The target was the bifunctional DNA-binding transcriptional repressor/NMN adenylyltransferase from Bacteroidota, a protein whose adenylyltransferase activity belongs to the synthesis of NAD. The chain modelled here may be only one domain of it.

Target sequence: MDIKLPIKIGITGPESTGKTWLAEQLATYFKTDYTPEYAREYLLKLNRPYSYDDVIEIAKNQWEMINKQQTNNSKVLIYDTEMLVIYVWLIYKYKKCPQWIIDAFHNQSIDLYLLCYPDIEWNYDPLRENPDDRMELFNIYENELIKAKKNYIIVTQQLEQRFANVLNYLKNNYPYIF

The binder was a minibinder of 63 residues, built around two helices joined by a loop.

Starting design: MLRLTARERKTLRVALESLRLFLAIVADPDNPNRNPQNIAIRLRIAPEDFRRFFERVRRRLAQ

Folding the sequences together gives this model.
Amino acid sequence: MDIKLPIKIGITGPESTGKTWLAEQLATYFKTDYTPEYAREYLLKLNRPYSYDDVIEIAKNQWEMINKQQTNNSKVLIYDTEMLVIYVWLIYKYKKCPQWIIDAFHNQSIDLYLLCYPDIEWNYDPLRENPDDRMELFNIYENELIKAKKNYIIVTQQLEQRFANVLNYLKNNYPYIF
Amino acid sequence: MLRLTARERKTLRVALESLRLFLAIVADPDNPNRNPQNIAIRLRIAPEDFRRFFERVRRRLAQ
């Protein structure tokens, strides 16, 4: 019987769905770190509008970070976004994506994707749509995970309940990391 | 004659795609994403997306 360790968990989905908060909770619980989203650091330093080439630079750095993450006796590696986010970003905004980024998504070594769902309670008023079309983006993310046959679960936006649900799933499906 | 606005058409497209994704999960027995958690959540999402669409149209027609 081969137990695969570490278990690599990628947190993905549209912006403003609590991805970083979830990464922090998981990292704290498992007493480890997480690989941060490079785009945040890059874009905070950029004092001009970003371009397609900036997203490519972000992609290169994110890919390097994903490939360099080390286990420090951790049974789990946690990624606050990964190459699917960059692929969706490029296709949604620019209608194109270099093949190496597509390949990176297919080849990245993530065992479980946590697909973060946009807040349904935020849409309680049906006359006020989410202006950044997060529901449409969520469907794009899920479609790509299905097409690529990636192992994923949908994670709802109630933060404390979201974390509890993820832990329960992990206990049931990956008990050997506890 | 009822004509849908561009916004209403987009809301409907989102709902139809949500239903398609649910069916893609449940219709393929070999799909590794056919887990109870995803199914349960999708059973909630698809009706909510359609409810949002119908409510948007209903509110406009009531004006």

Every structure and every binding effect described below was computed, not measured, and would need confirmation at the bench.

In the starting model, the first binder helix lay along an acidic target helix. Binder Lys10 formed salt bridges with target Asp133 and Glu136, the backbone of binder Val14 hydrogen-bonded to target Asn139, and binder Leu21 and Ile25 packed against target Asn139, Asn143 and Ile146. The second binder helix met the target strand at residues 152 to 154, where binder Asn38 hydrogen-bonded to the backbone of Tyr152 and Ile154, while binder Arg42 reached back to target Asn139 and Glu142. Each variant below was compared with the baseline, meaning the best design up to that point.

The first variant combined three swaps: methionine in place of Lys10, methionine in place of Ile25, and histidine in place of Arg56. In the baseline, Lys10 bridged target Asp133 and Glu136, Ile25 packed on target Ile146, and Arg56, far along the second helix, hydrogen-bonded to the backbone of target Pro126. Taken together, the swaps were predicted to disfavor binding strongly, and the baseline stayed as it was. Met10 only grazed Glu136, His56 held no steady contact, and Met25 still packed on Ile146, all in a shifted pose. Losing positive charge beside an acidic helix probably contributed, though the three effects cannot be separated.

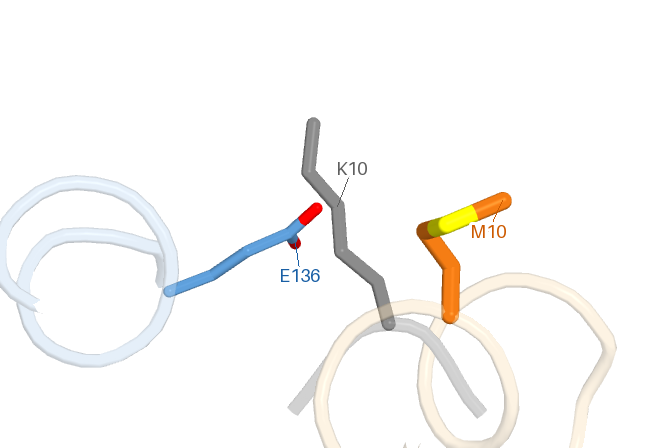
Close-up of methionine (orange) in place of Lys10 (gray), with target Glu136 in blue and the old binder laid onto the new pose. Only one of the repeated predictions is pictured each time, with dashes for its possible hydrogen bonds; the text counts only contacts that most of the models share.

The next variant placed glycine in place of Asn33, in the loop between the helices. Asn33 had hydrogen-bonded to the backbone of target Lys150 and Tyr152 and packed on Tyr152. Predicted affinity for the target: improved, and Gly33 was carried forward. The new residue scarcely met Tyr152, but the neighboring binder residues Asn31 and Pro32 now packed on target Ile146. A likely reading is that a residue without a side chain let the loop settle better, which outweighed the lost hydrogen bonds.

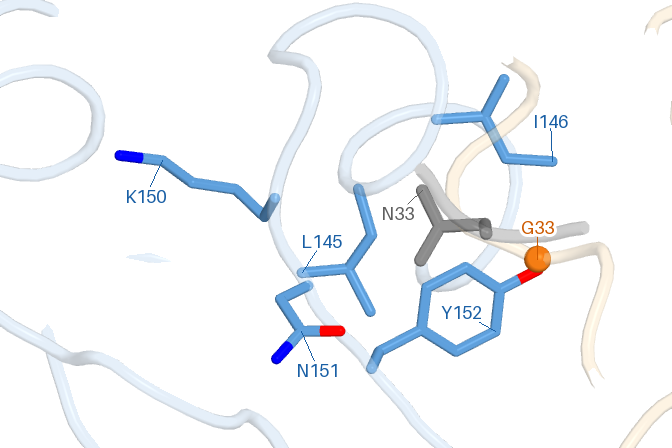
Close-up of glycine in place of Asn33, with target Leu145, Ile146, Lys150, Asn151 and Tyr152.

Three swaps followed: asparagine in place of Thr11, leucine in place of Asn31, and phenylalanine in place of Gly33. Thr11 had hydrogen-bonded to target Asp132, Asn31 had packed on target Ile146, and Gly33 had lightly touched target Tyr152. The variant was predicted to be a large regression from the baseline, which was kept. Asn11 hardly met Asp132, Leu31 packed on Lys147 and Phe33 on Ile146, while the pose shifted and Lys10 lost its salt bridge with Glu136. The bulk of Phe33 may have displaced the loop, but the trial does not isolate it.

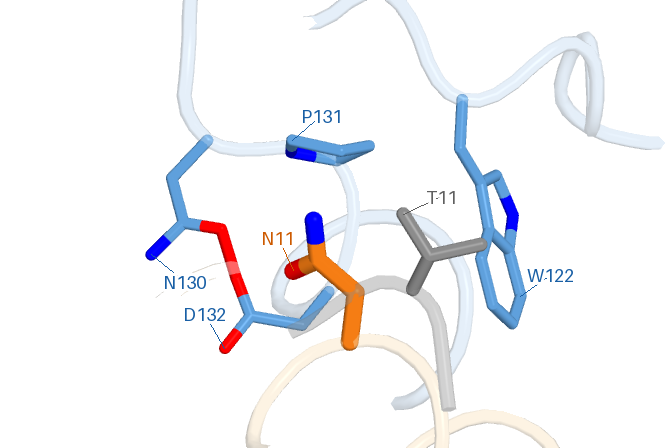
Close-up of asparagine in place of Thr11, with target Trp122, Asn130, Pro131 and Asp132 and the old binder laid onto the new pose.

A single swap came next, arginine in place of Leu21. Leu21 sat in the first helix and packed on target Asn139 and Asn143. With arginine there, the binder's affinity for the target was predicted to fall far, and Leu21 was retained. Arg21 actually gained contacts, including a salt bridge with Glu142 and hydrogen bonds to Asn139, but binder Ile25 and Asn31 lost their packing on Ile146. The cost probably lay in putting a long, charged chain where a compact greasy one had fitted.

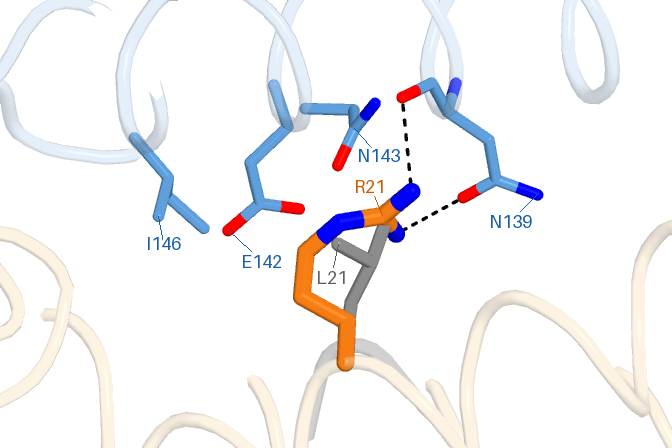
Close-up of arginine in place of Leu21, with target Asn139, Glu142, Asn143 and Ile146.

Another variant carried methionine in place of Arg7, leucine in place of Pro32, and methionine in place of Ile41. Arg7 had only brushed target Arg128 and Asp132, Pro32 had packed on Ile146 and Lys149, and Ile41, in the second helix, had packed on Ile154 and Thr156. Swapped into the baseline, this trio was predicted to impair binding, and none of it was kept. Met7 packed on Asn130 and Met41 kept its predecessor's contacts, but Leu32 had no steady contact and Asn31 came away from Ile146. The loosened loop is the plainest suspect, although the swaps were not tested apart.

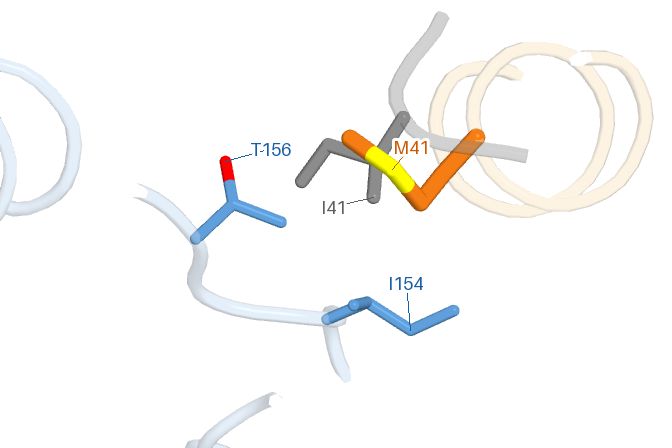
Close-up of methionine in place of Ile41, with target Ile154 and Thr156.

Position 21 was then tried with alanine in place of Leu21, the residue packed on target Asn139 and Asn143. Taken on its own, this swap was predicted to disfavor binding by a wide margin, so the leucine remained. Ala21 made only slight contact with Glu142. The short side chain probably left unfilled the space leucine had occupied.

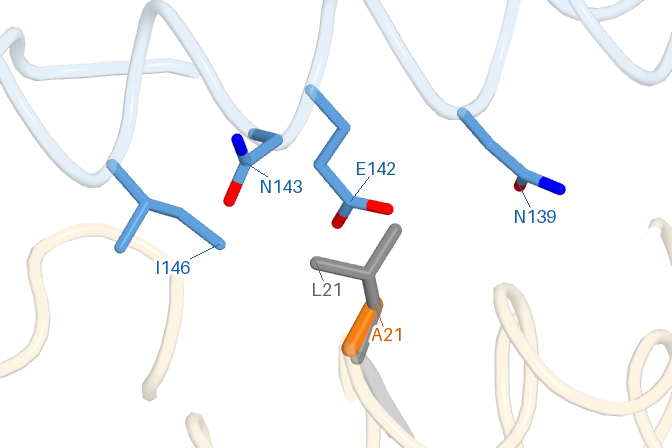
Close-up of alanine in place of Leu21, with target Asn139, Glu142, Asn143 and Ile146.

The following variant had tryptophan in place of Arg7, asparagine in place of Lys10, and phenylalanine in place of Asn31. Arg7 was a marginal contact near target Arg128 and Asp132, Lys10 packed on Asp132 and bridged Asp133 and Glu136, and Asn31 packed on Ile146. Predicted affinity for the target: much worsened, with the baseline unchanged. The model could not place this binder reliably, so its new contacts cannot be read. Loss of the lysine's charge is a reasonable suspect, but the two added aromatic residues confound it.

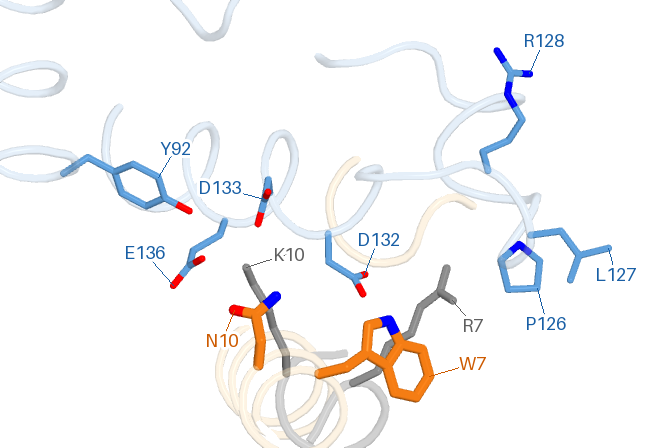
Close-up of tryptophan in place of Arg7 and asparagine in place of Lys10, with the variant laid onto the earlier design's pose and target Tyr92, Pro126, Leu127, Arg128, Asp132, Asp133 and Glu136.

Next came serine in place of Thr11, glutamine in place of Asn31, and lysine in place of Arg56. Thr11 hydrogen-bonded to target Asp132, Asn31 packed on Ile146, and Arg56 by now formed a salt bridge with Asp132. The variant was predicted to be an improvement on the baseline, and all three swaps were carried forward. Ser11 barely met Asp132, but Gln31 added a hydrogen bond to the backbone of Ile146, and Lys56 kept the salt bridge while gaining a hydrogen bond to Asn130. These added polar contacts may explain the gain, though no single swap can claim it.

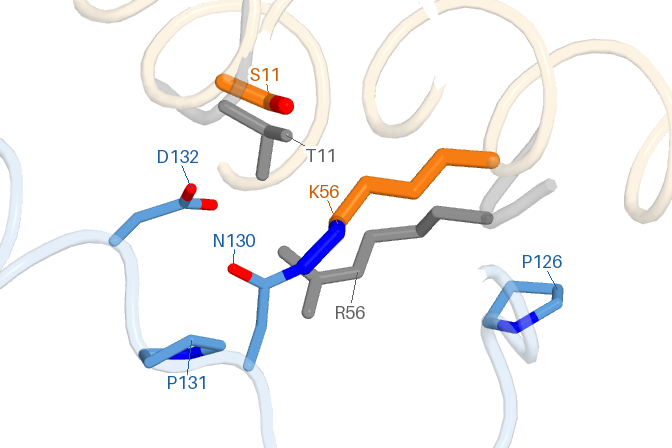
Close-up of lysine in place of Arg56 and serine in place of Thr11, with target Pro126, Asn130, Pro131 and Asp132.

Aspartate in place of Glu48 was a conservative swap in the second helix, at a residue with no steady target contact. With it, the binder's predicted affinity for the target held steady, and the baseline was left alone. Asp48 also touched nothing steadily, although binder Ser18 and Arg52 each lost a polar contact elsewhere. The charge was kept at a site away from the interface, which probably accounts for the small effect.

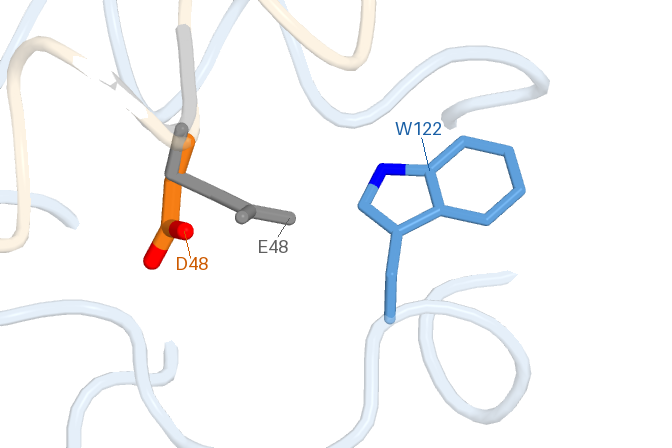
Close-up of aspartate in place of Glu48, with target Trp122.

Lysine in place of Arg42 changed a second-helix residue that hydrogen-bonded to target Asn139 and formed a salt bridge with Glu142. Swapped into the baseline, it was predicted not to alter binding, and Arg42 stayed. Lys42 lost the bond to Asn139 but kept the salt bridge and packed on Ile154. The retained positive charge probably did most of the work.

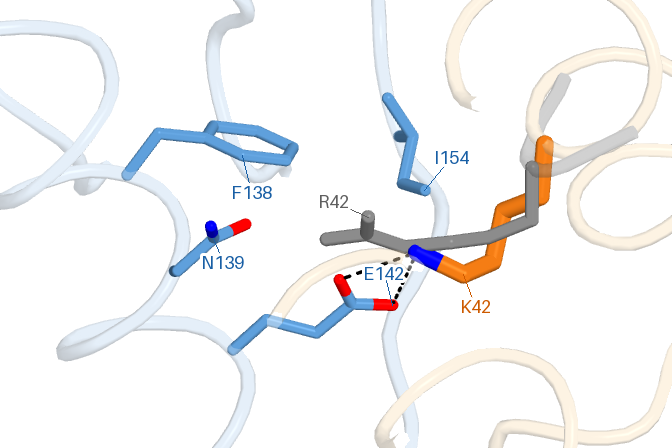
Close-up of lysine in place of Arg42, with target Phe138, Asn139, Glu142 and Ile154.

A further trio put glutamate in place of Ser11, serine in place of Leu21, and valine in place of Ile45. Ser11 scarcely touched target Asp132, Leu21 packed on Asn139, Asn143 and Ile146, and Ile45 packed on Tyr117. Taken together, they were predicted to disfavor binding, and the baseline held. Glu11 grazed Asn130, Ser21 and Val45 made only faint contacts, and the pose shifted. Lost greasy bulk at position 21 fits the result, but a new negative charge near an acidic patch could also have hurt.

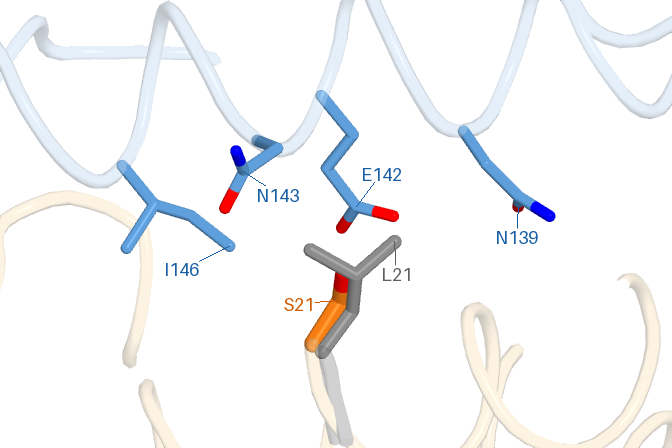
Close-up of serine in place of Leu21, with target Asn139, Glu142, Asn143 and Ile146.

Lysine in place of Arg51 was another second-helix swap, at a residue without steady target contact. Predicted affinity for the target: maintained, with no change carried forward. Lys51 made no steady contact either, and only Ser18's hydrogen bond to Asn139 disappeared. Exchanging one positive side chain for another outside the interface gave little reason for a difference.

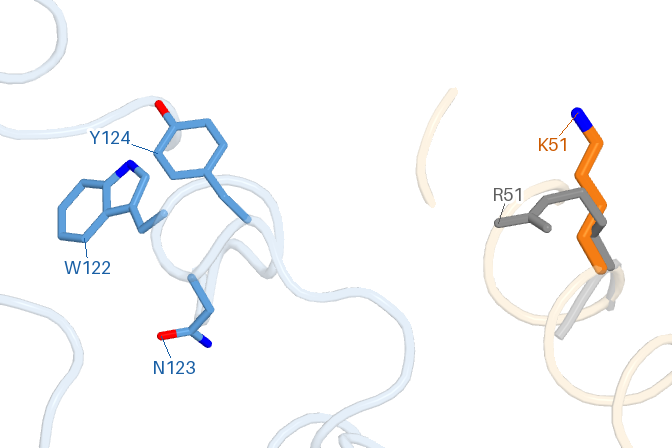
Close-up of lysine in place of Arg51, with target Trp122, Asn123 and Tyr124.

Aspartate in place of Gly33 returned to the loop, where the glycine lay lightly against target Lys150 and Tyr152. The variant was predicted to be a large regression from the baseline, and Gly33 was kept. Asp33 held no steady contact, while binder Asp28 lost its salt bridge with Lys149 and Gln31 its bond to the backbone of Ile146. Any side chain here may disturb the way the loop settles.

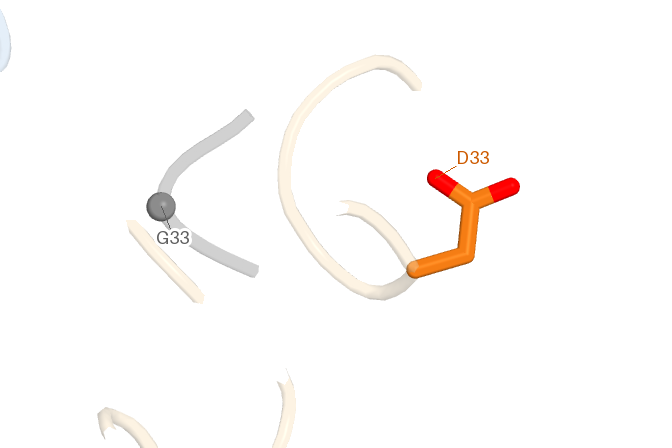
Close-up of aspartate in place of Gly33, with the old binder laid onto the new pose.

Another variant joined glutamine in place of Arg20, alanine in place of Gly33, and phenylalanine in place of Glu55. Arg20 hydrogen-bonded to target Asn143, Gly33 touched Lys150 and Tyr152 lightly, and Glu55 had no steady contact. With all three aboard, predicted affinity for the target fell, and the baseline was unchanged. Ala33 packed on Tyr152 and Phe55 on Leu127, but Gln20 reached nothing steadily and Glu17 lost its packing on Asn139. The shorter, uncharged Gln20 may have cost a useful contact, though the trial cannot assign the loss.

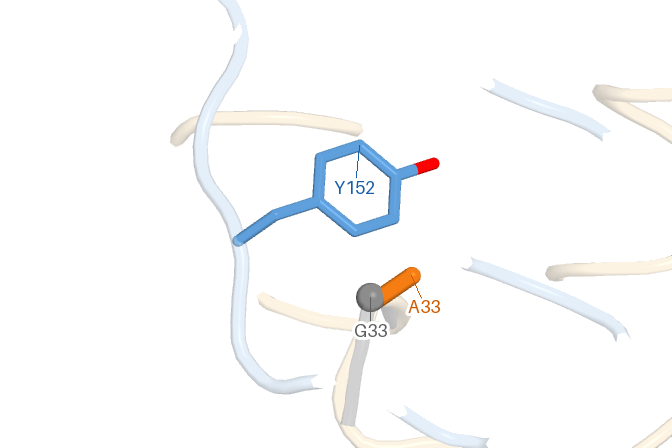
Close-up of alanine in place of Gly33, with target Tyr152.

Glycine in place of Leu21 removed the side chain that packed on target Asn139, Asn143 and Ile146. Swapped into the baseline, it was predicted to impair binding, and leucine stayed. Gly21 merely brushed Asn143 and Ile146. Lost greasy surface is the likely reason, perhaps with added looseness in the helix.

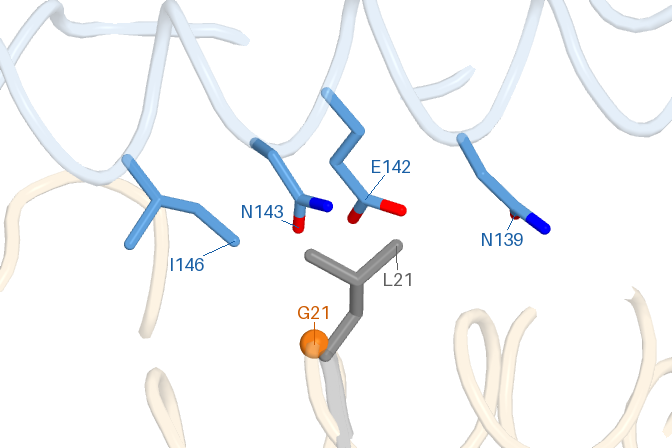
Close-up of glycine in place of Leu21, with target Asn139, Glu142, Asn143 and Ile146.

Isoleucine in place of Gly33 tested a bulky, uncharged side chain where glycine had only skimmed target Lys150 and Tyr152. Taken on its own, this swap was predicted to disfavor binding, and it was not adopted. Ile33 found no steady contact, and although binder Arg34 and Asn35 gained some, Gln31 lost both its packing and its hydrogen bond at Ile146. Bulk at this point in the loop was probably the difficulty.

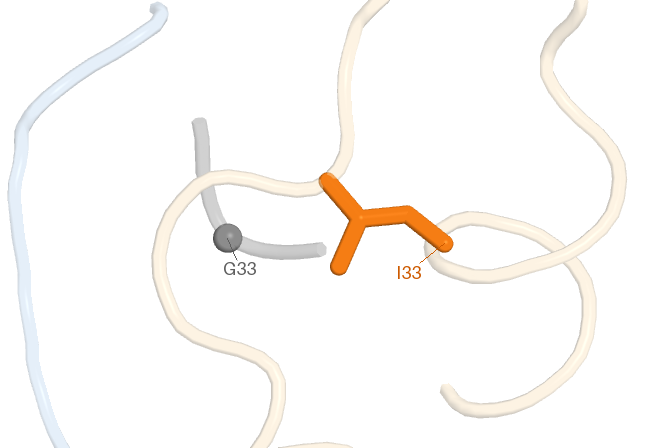
Close-up of isoleucine in place of Gly33, with the old binder laid onto the new pose.

Methionine in place of Arg44 altered a second-helix residue that only just reached target Thr156. Predicted affinity for the target: maintained, and the arginine remained. Met44 made no steady contact, and Leu21 lost its packing on Ile146. So little had rested on Arg44 that its charge was probably dispensable.

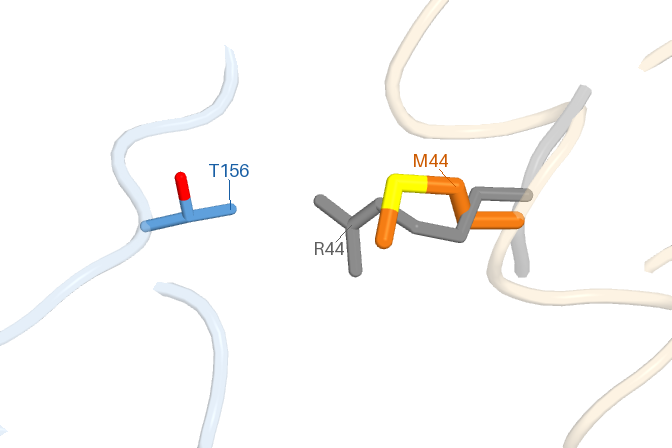
Close-up of methionine in place of Arg44, with target Thr156.

The last variant combined leucine in place of Ile25, lysine in place of Arg42, and arginine in place of Glu48. Ile25 packed on target Ile146, Arg42 contacted Asn139 and Glu142, and Glu48 had no steady contact. The variant was predicted to bring no change from the baseline, which therefore stood. Leu25 still packed on Ile146, Lys42 kept the salt bridge with Glu142 and packed on Ile154, and Arg48 lightly touched Tyr117, Asp119 and Glu121. Similar side chains at the two contacting positions probably preserved what mattered.

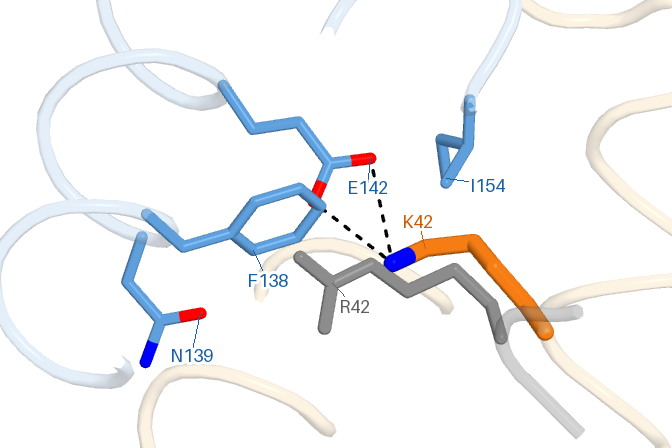
Close-up of lysine in place of Arg42, with target Phe138, Asn139, Glu142 and Ile154.

The best design overall was thus the baseline formed by glycine at 33 and then serine at 11, glutamine at 31 and lysine at 56. It was predicted to bind far better than the starting design, through a confidently modelled interface.

Best design: MLRLTARERKSLRVALESLRLFLAIVADPDQPGRNPQNIAIRLRIAPEDFRRFFEKVRRRLAQ

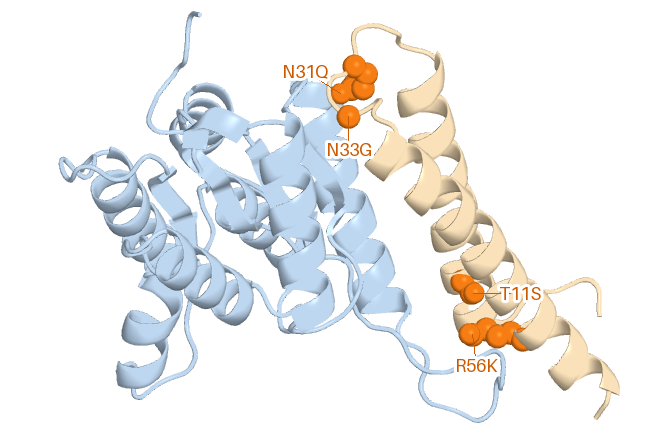
The whole final complex, with the target in pale blue, the binder in pale orange and the side chains that differ from the start as orange spheres.

For this target, the predictions favored a first helix that sets positive charge against the acidic residues and a greasy side chain over Asn139, Asn143 and Ile146. Position 21 was the clearest case: leucine outscored arginine, alanine and glycine in single swaps, and serine lost in company. Position 25 also faces Ile146 and seems to want a greasy residue, with leucine tolerated. Position 10 appears to want lysine for Asp133 and Glu136, but it was only ever changed alongside other residues.

In the loop, position 33 favored glycine. Aspartate and isoleucine lost on their own, and phenylalanine and alanine lost in combinations, even where they gained contacts. Glutamine at 31 and lysine at 56 look useful for their polar contacts with Ile146, Asn130 and Asp132, but they arrived together with serine at 11, so their separate worth is unknown. On the second helix, position 42 wants a positive charge facing Glu142, and arginine or lysine served equally. Asn38, never varied, seems worth keeping for its hydrogen bonds to the strand backbone. Positions 44, 48 and 51 tolerated the changes tried and offer room for other needs. What the predictions advise against is a charged or shortened side chain at 21, any side chain at 33, and, less certainly, the loss of positive charge at 10.